# Substitutions in a nanobody against a DUF5675 domain-containing protein

The target is a bacterial DUF5675 domain-containing protein, and the binder is a nanobody; residues are numbered sequentially along each chain as shown.

Target sequence: MGCRIKLVRTTETAESFISDLYLNGIKIGYALELPWKDNQEFISCIPAGQYTAFIRKAETSKWSHDTIQLHHVPERSAIQIHRGNFPDDTDGCILPGTSKGQNSVGSSRIALDKIMAAAVDAGIIFVEISEQSK

Starting nanobody sequence: QVQLVESGGGLVQPGGSLRLSCAASRSPISRFRVGWYRQAPGKERESVASHGKYGRIEYADSVKGRFTISRDNAKNTVYLQMNSLKPEDTAVYYCTTEIVDLGIFSWGQGTQVTVSS

In silico complex, binder last:
Amino acid sequence: MGCRIKLVRTTETAESFISDLYLNGIKIGYALELPWKDNQEFISCIPAGQYTAFIRKAETSKWSHDTIQLHHVPERSAIQIHRGNFPDDTDGCILPGTSKGQNSVGSSRIALDKIMAAAVDAGIIFVEISEQSK
Amino acid sequence: QVQLVESGGGLVQPGGSLRLSCAASRSPISRFRVGWYRQAPGKERESVASHGKYGRIEYADSVKGRFTISRDNAKNTVYLQMNSLKPEDTAVYYCTTEIVDLGIFSWGQGTQVTVSS
């Protein structure tokens, strides 16, 4: 059985893009990304679409916790789902949370822990990013 | 590949003030979290202050209320205003930029600050 992580992008401001966050079809909170800036490194969220992903172990980086790293993001590298609450905590990675505020998410550790619990031993991890309205 | 050059260090008496500047080149600092670290002899390098791309500022407890970090993206320059200096602030001060998602830092060569009577 796989792990399916889905972001539905709903609210974009000059500083962030907030998504509804689903884990295996169940809404578990929200995600924060940077706004869309033409996929530019360090300032943009990544293109919408479907990605496979893997667990990046804490031992292979400076992070104090495991993360989800996405495969094959066009023109980007090391795009992860990792802890953080504000736009200043990311250069284009995805920040999960259980709540949201103005350009923010809350309780990022708790949300990431839920994701990691589903991802462990899942075999395959999918990350889908879509936009709700245009 | 950001290049960072600090200036403004020197010898100052306790209670005095210094303003450090950090000129950046080869990349705009608007893309990065910027900051100041310091390292006293025999001690580990420690964070002093940081300034996010969207204006979040953090200080070490030991300098809060005395030091002020700022940045001028148009001049590609980072500043540290240090007031009420104490002998404990004696260190080499390094300007930094950080790619926060990767924990990758660029560092200047450092500028010496010495606080003594």

No laboratory measurements inform this section: the structures and the effects on binding are all computational predictions.

## 1. R33N

The first variant carries the substitution R33N in CDR1 of the nanobody. In the starting design, which is also the first working design, the side chain of Arg33 hydrogen-bonds to the backbone of target Asp88 and forms a salt bridge with target Asp89. Asparagine is shorter and carries no charge, so it remains polar but cannot form that salt bridge.

Predicted affinity increases, and R33N is carried forward. Asn33 keeps the hydrogen bond to the backbone of Asp88, while the salt bridge to Asp89 disappears. Elsewhere, binder Lys53 now packs against target Ile43, the side chain of binder Tyr54 gains a hydrogen bond to the backbone of Ile43, and binder Ile99 reaches target Asp91. In exchange, Lys53 gives up its hydrogen bond to the backbone of target Phe42, and Tyr54 no longer packs on Asp88. A likely reading is that a small, neutral polar group is enough at this position, and that the new contacts of its neighbours outweigh the lost salt bridge.

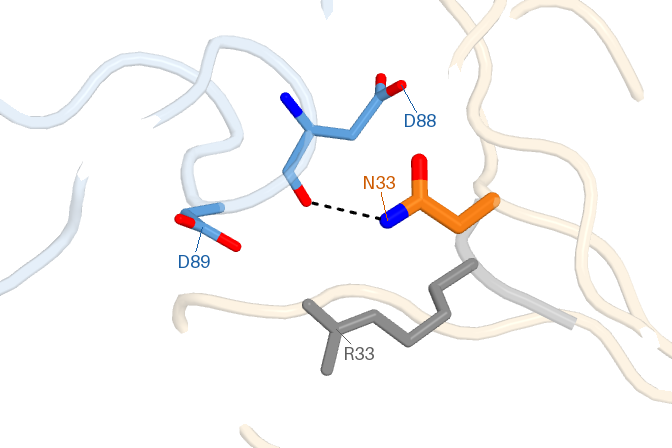
Close-up of R33N with target residues Asp88 and Asp89; the old side chain is gray, the new one orange and the target's residues blue. Here and below, any dashes link polar atoms that lie close in one sampled model; a bond that most other predictions lack is treated as absent in the text.

## 2. L102K

The next substitution, L102K, lies in CDR3. Leu102 of the working design makes only marginal contact with target Lys62 and Ala78, so its hydrophobic side chain contributes little that is visible at the interface. Lysine replaces it with a long, positively charged one.

The variant ranks better than the working design in the predictions, and L102K is retained. Lys102 forms a hydrogen bond with target Ser77, a contact that leucine's hydrocarbon side chain cannot make. Nearby in CDR3, Val100 now packs on target Thr90, although Ile99 loses its contact with Asp91. The gain probably reflects the exchange of a poorly used hydrophobic group for a polar one beside a polar partner.

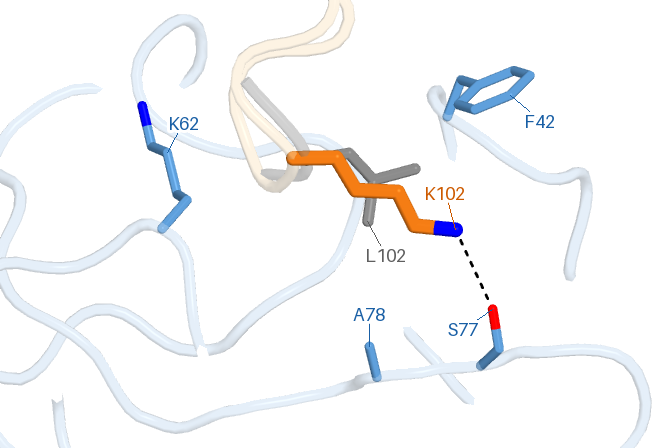
Close-up of L102K with target residues Phe42, Lys62, Ser77 and Ala78.

## 3. Y54R

Y54R changes a CDR2 residue with many contacts. Tyr54 packs against target Glu15, Leu34, Pro35 and Pro87, its side chain hydrogen-bonds to the backbone of Ile43, and its own backbone hydrogen-bonds to Asp88. Arginine is also long and able to hydrogen-bond, but it exchanges an aromatic ring for a positive charge.

This substitution is computed to be strongly unfavorable, and the working design stays as it was. Arg54 preserves both hydrogen bonds and the packing on Pro87, and it adds packing on Asp88, but contact with Glu15, Leu34 and Pro35 is gone. Binder Phe32 also leaves target Phe42, and the backbone hydrogen bond from binder Gly55 to Asp88 is lost. The probable cause is the loss of the aromatic ring from a partly hydrophobic surface, which the retained hydrogen bonds do not offset.

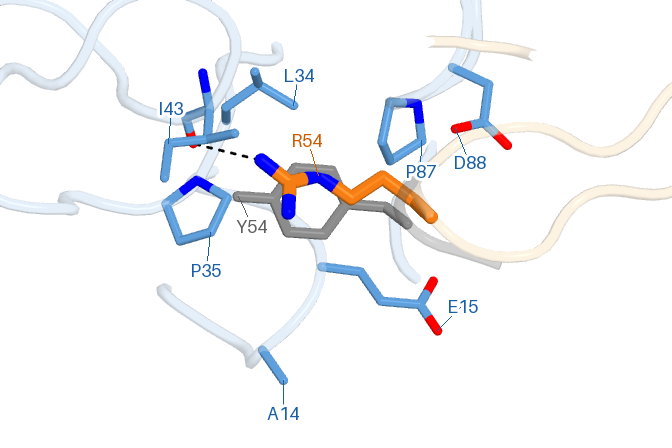
Close-up of Y54R with target residues Ala14, Glu15, Leu34, Pro35, Ile43, Pro87 and Asp88.

## 4. G55N

One position along CDR2, G55N gives a side chain to a residue that has none. Gly55 touches the target only through its backbone, which hydrogen-bonds to Asp88. Asparagine adds a small polar group next to that contact.

Predicted affinity is essentially unchanged, so the substitution is not adopted. Asn55 makes the same backbone hydrogen bond to Asp88, and its side chain forms no listed contact of its own. The neutral result is consistent with this: the existing interaction survives and nothing is added to it.

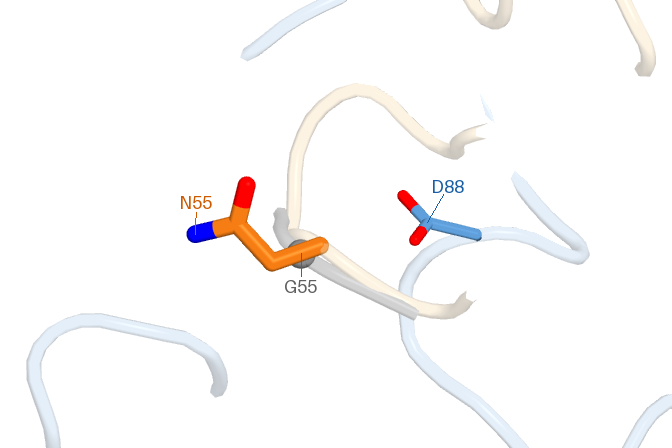
Close-up of G55N with target residue Asp88.

## 5. G103Y

G103Y returns to CDR3 and replaces the smallest residue with a large aromatic one. In the working design, Gly103 has only a marginal contact with target Lys62. Tyrosine offers far more surface for packing, but it also needs far more room.

The substitution is expected to hurt binding badly, and the working design is kept. Tyr103 does pack on Lys62, so the position gains a contact. At the same time, the backbone hydrogen bond from Gly55 to Asp88 and the packing of Val100 on Thr90 both disappear. The likely explanation is that the bulk of tyrosine disturbs the surrounding interface, at a cost greater than the value of one new contact with a lysine.

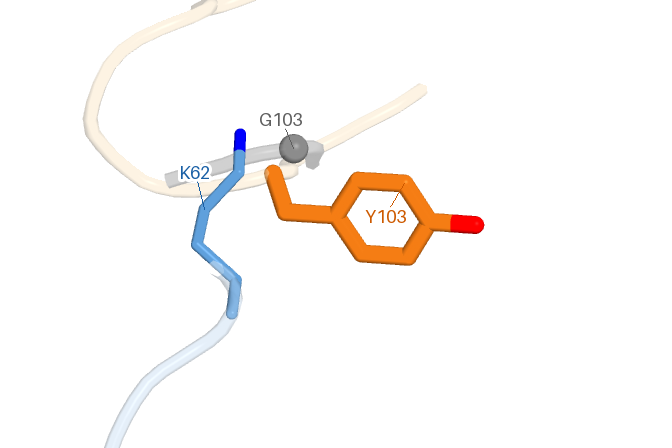
Close-up of G103Y with target residue Lys62.

## 6. I99Y

I99Y also lies in CDR3. Ile99 packs on target Phe42, a hydrophobic side chain meeting an aromatic one. Tyrosine could in principle continue this contact with a ring of its own, while adding size and a hydroxyl group.

In the predictions the variant ranks far worse, and isoleucine remains in the working design. Tyr99 still packs on Phe42, so the direct contact is not what is lost. The differences appear elsewhere: Tyr54 no longer packs on Pro35, Gly55 loses its backbone hydrogen bond to Asp88, and Val100 leaves Thr90. It seems that the larger side chain keeps its own partner at the expense of its neighbours' contacts.

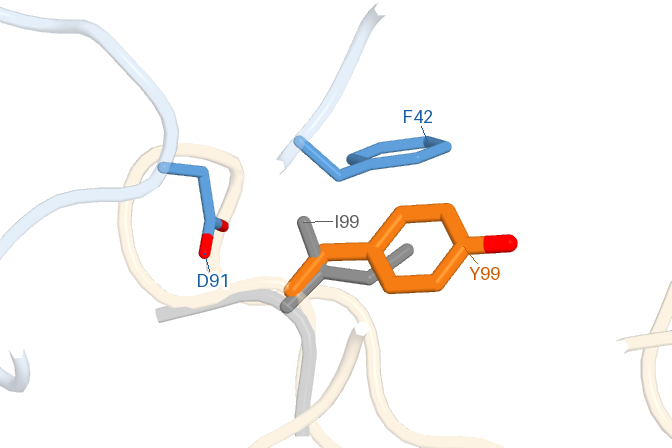
Close-up of I99Y with target residues Phe42 and Asp91.

## 7. Y54K

Y54K revisits the CDR2 tyrosine that packs on Glu15, Leu34, Pro35 and Pro87 and hydrogen-bonds to the backbone of Ile43 through its side chain and to Asp88 through its backbone. Lysine, like arginine, is flexible and positively charged, and a negatively charged target residue, Glu15, lies within reach.

Predicted affinity decreases, and Tyr54 is kept. Lys54 remains in contact with Glu15 and Pro87, packs on Asp88, and retains the backbone hydrogen bond to Asp88. Its side chain now hydrogen-bonds to the backbone of target Ala14 instead of Ile43, while Leu34 and Pro35 are left without their partner. Binder Asp101 also loses a hydrogen bond to Thr90. As with arginine at this position, a positive charge does not appear to replace the aromatic surface that covers Leu34 and Pro35.

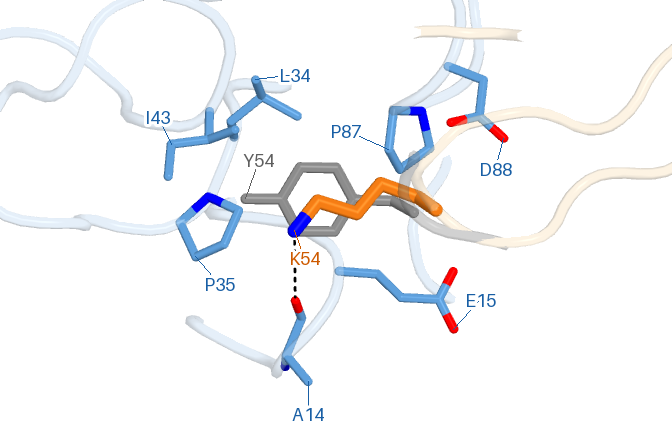
Close-up of Y54K with target residues Ala14, Glu15, Leu34, Pro35, Ile43, Pro87 and Asp88.

## 8. I99W

I99W places the largest natural side chain at the CDR3 position where Ile99 packs on Phe42. Tryptophan is aromatic, like tyrosine, and can both pack and hydrogen-bond.

The substitution is computed to be unfavorable, and the working design does not change. Trp99 keeps the packing on Phe42 and adds a hydrogen bond to Asp91. Against this, the backbone hydrogen bond from Gly55 to Asp88, the packing of Val100 on Thr90 and the hydrogen bond from Asp101 to Thr90 are all lost. Size is again the plausible problem, since the residue's own contacts improve while those around it are reduced.

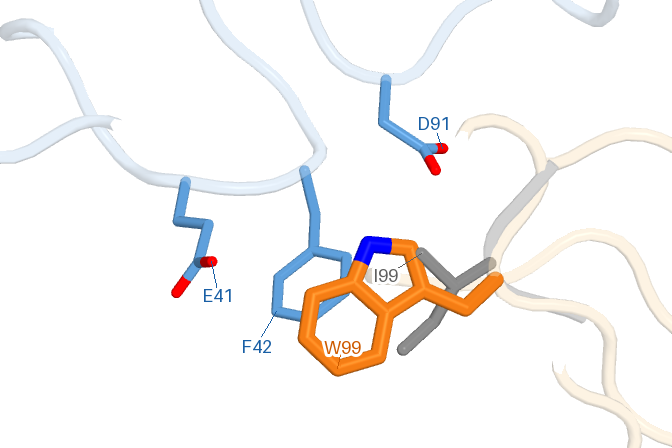
Close-up of I99W with target residues Glu41, Phe42 and Asp91.

## 9. N33K

N33K returns to the CDR1 position already changed in the working design. Asn33 hydrogen-bonds through its side chain to the backbone of Asp88. Lysine restores a positive charge near the acidic residues Asp88 and Asp89, as the original arginine did.

The variant ranks worse in the predictions, and Asn33 stays. Lys33 settles into no lasting contact with the target, so the hydrogen bond to Asp88 is lost without replacement. Lys53 regains its hydrogen bond to the backbone of Phe42 and Tyr54 packs on Asp88 again, but Phe32 leaves Phe42, and Tyr54 loses both Pro35 and its hydrogen bond to the backbone of Ile43. A positive charge near acidic residues is apparently of little use here when it forms no defined interaction.

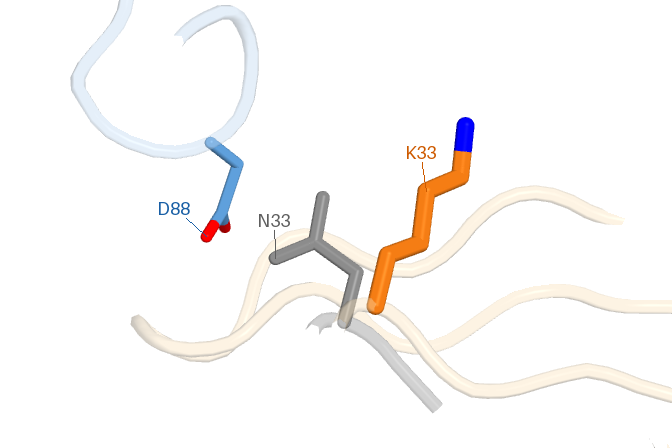
Close-up of N33K with target residue Asp88.

## 10. N33D

N33D tests the opposite charge at the same CDR1 position. Aspartate is nearly the same size as asparagine, so the substitution mainly adds a negative charge where Asn33 hydrogen-bonds to the backbone of Asp88.

This variant is expected to bind much more weakly, and it is set aside. The modelling does not settle on a reliable placement of the nanobody, so there are no new contacts to interpret. Charge repulsion is a reasonable inference, because the new aspartate would lie near target Asp88 and Asp89, which are also negative.

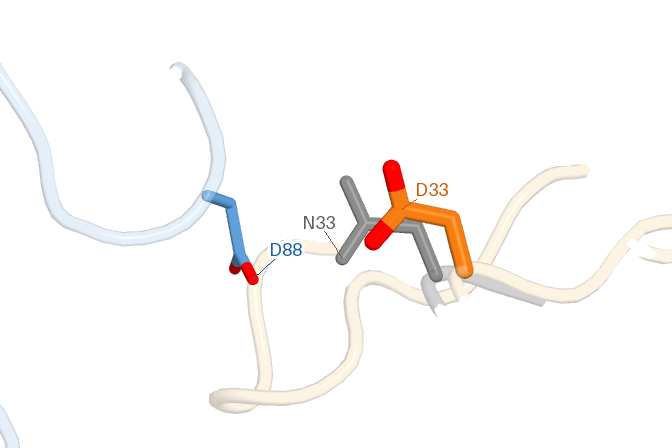
Close-up of N33D with target residue Asp88.

## 11. R31S

R31S shortens another CDR1 residue. Arg31 packs on target Phe42 and Ile43 and makes no salt bridge. Serine removes both the charge and most of the side chain's length.

Predicted affinity barely moves, and the working design retains Arg31. Ser31 still packs on Phe42 but no longer reaches Ile43. The contact with Ile43 therefore seems to contribute little, and neither the length nor the charge of arginine appears essential at this position.

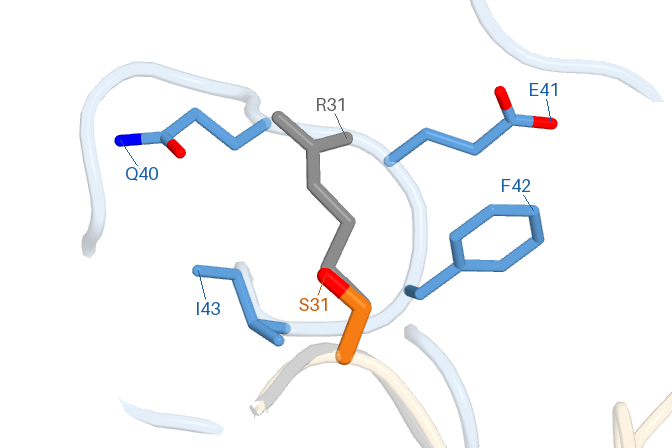
Close-up of R31S with target residues Gln40, Glu41, Phe42 and Ile43.

## 12. R56N

R56N alters CDR2 beside Gly55. The side chain of Arg56 packs on target Phe86 and Asp88, and its backbone hydrogen-bonds to Asp88. Asparagine remains polar but is much shorter and uncharged.

The substitution is computed to be highly unfavorable, and Arg56 is kept. Asn56 maintains the backbone hydrogen bond and some packing on Asp88, but contact with Phe86 is lost. The shorter side chain probably cannot cover Phe86, and the loss of a positive charge beside Asp88 may add to the penalty.

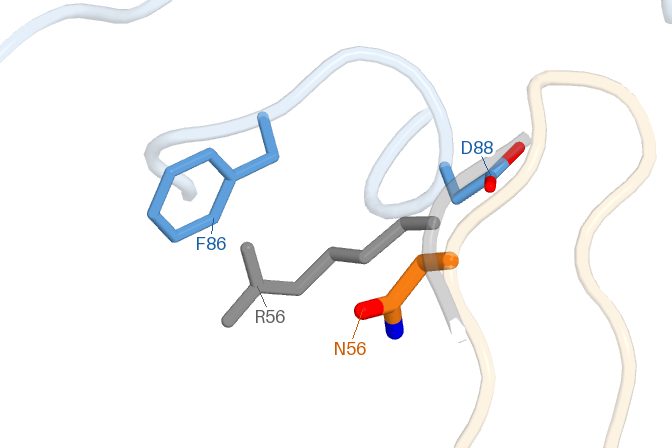
Close-up of R56N with target residues Phe86 and Asp88.

## 13. S30F

S30F introduces an aromatic residue into CDR1. Ser30 makes only a slight contact with target Ile43. Phenylalanine exchanges this small polar group for a large hydrophobic one.

The variant is expected to help binding, and S30F joins R33N and L102K in the working design. Phe30 packs on Ile43, while neighbouring Phe32 gives up its contact with Phe42. The benefit plausibly comes from matching a hydrophobic target residue with a hydrophobic side chain where serine offered little.

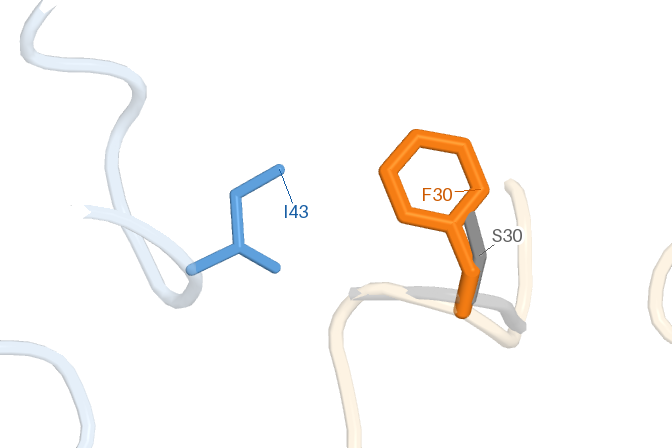
Close-up of S30F with target residue Ile43.

## 14. I99K

I99K is made in the working design that now contains Phe30. Ile99 still packs on Phe42. Lysine is long and flexible, without the rigid ring of tyrosine or tryptophan, and brings a positive charge to the position.

No clear change in predicted affinity follows, and isoleucine remains. Lys99 also packs on Phe42, Phe32 recovers its contact with the same residue, and Val100 now packs on Asp91. These small gains are not reflected in the ranking, and the contacts do not explain why.

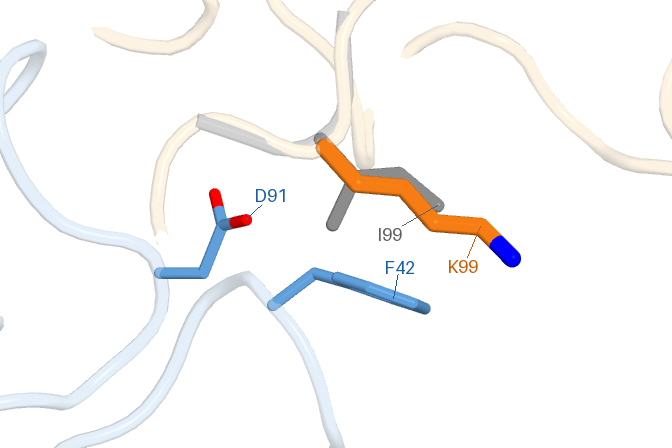
Close-up of I99K with target residues Phe42 and Asp91.

## 15. G55R

G55R places a long, positively charged side chain at the CDR2 glycine whose backbone hydrogen-bonds to Asp88. Target Glu15 offers a possible partner of opposite charge.

The variant ranks far worse in the predictions, and Gly55 is retained. Arg55 forms a salt bridge with Glu15 and keeps the backbone hydrogen bond to Asp88. However, neighbouring Tyr54 loses its packing on Pro35 and its hydrogen bond to the backbone of Ile43. The new salt bridge probably comes at the expense of Tyr54; the much smaller asparagine at position 55 has no comparable effect.

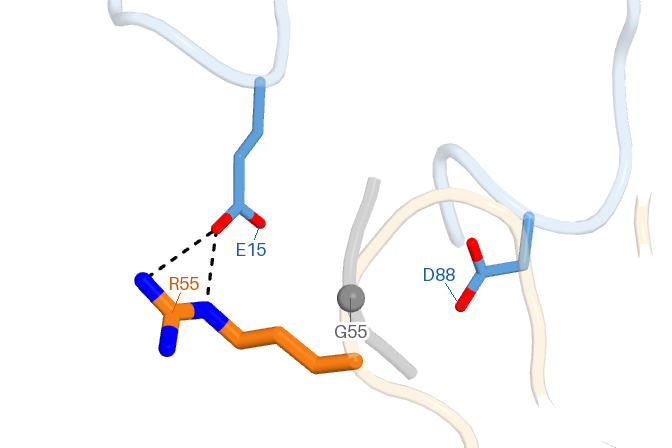
Close-up of G55R with target residues Glu15 and Asp88.

## The best design

The best design combines R33N, L102K and S30F, and it ranks far better than the starting nanobody in the predictions.

Final nanobody sequence: QVQLVESGGGLVQPGGSLRLSCAASRSPIFRFNVGWYRQAPGKERESVASHGKYGRIEYADSVKGRFTISRDNAKNTVYLQMNSLKPEDTAVYYCTTEIVDKGIFSWGQGTQVTVSS

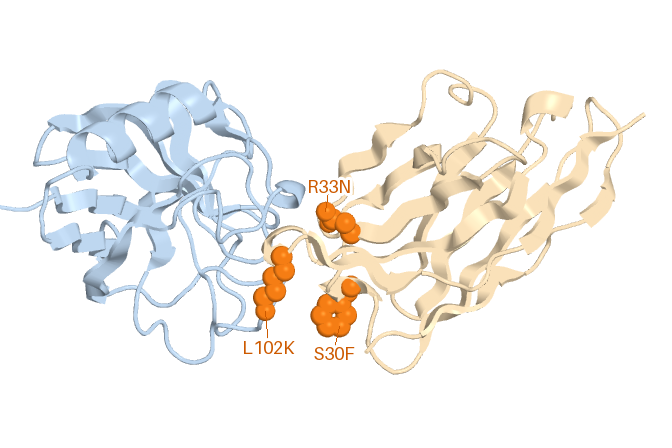
The whole final complex, with the target in pale blue, the binder in pale orange and the side chains that differ from the start shown as orange spheres.

## What this target wants from a binder

The predictions favor an aromatic residue at binder position 54, where tyrosine covers Glu15, Leu34, Pro35 and Pro87; both arginine and lysine lose part of this surface and rank lower. They also favor a long arginine at position 56, in contact with Phe86 and Asp88, although only asparagine is compared with it.

At position 33, near Asp88 and Asp89, a short, neutral polar side chain is preferred. Asparagine ranks above arginine, lysine and aspartate, with the negatively charged aspartate faring especially badly. Position 30 benefits from a hydrophobic aromatic group against Ile43, and position 102 from a lysine that can hydrogen-bond to Ser77, each on the evidence of a single substitution.

Position 99 needs moderate bulk more than a particular chemistry: isoleucine and lysine rank alike, whereas tyrosine and tryptophan rank lower despite keeping Phe42. Position 55 accepts glycine or asparagine but not arginine, and position 103 is best left as glycine rather than tyrosine. Position 31 tolerates either arginine or serine.

Lys53, Val100 and Asp101 hold many contacts around Asp88 to Cys93, but they are never substituted, so their importance is inferred from the modelled contacts alone. The broader lesson is that a new contact is not a gain in itself. Several variants add packing, a hydrogen bond or a salt bridge and still rank lower when neighbouring contacts are lost, so the predictions favor substitutions that fill a poorly used position and leave the contacts of Tyr54 intact.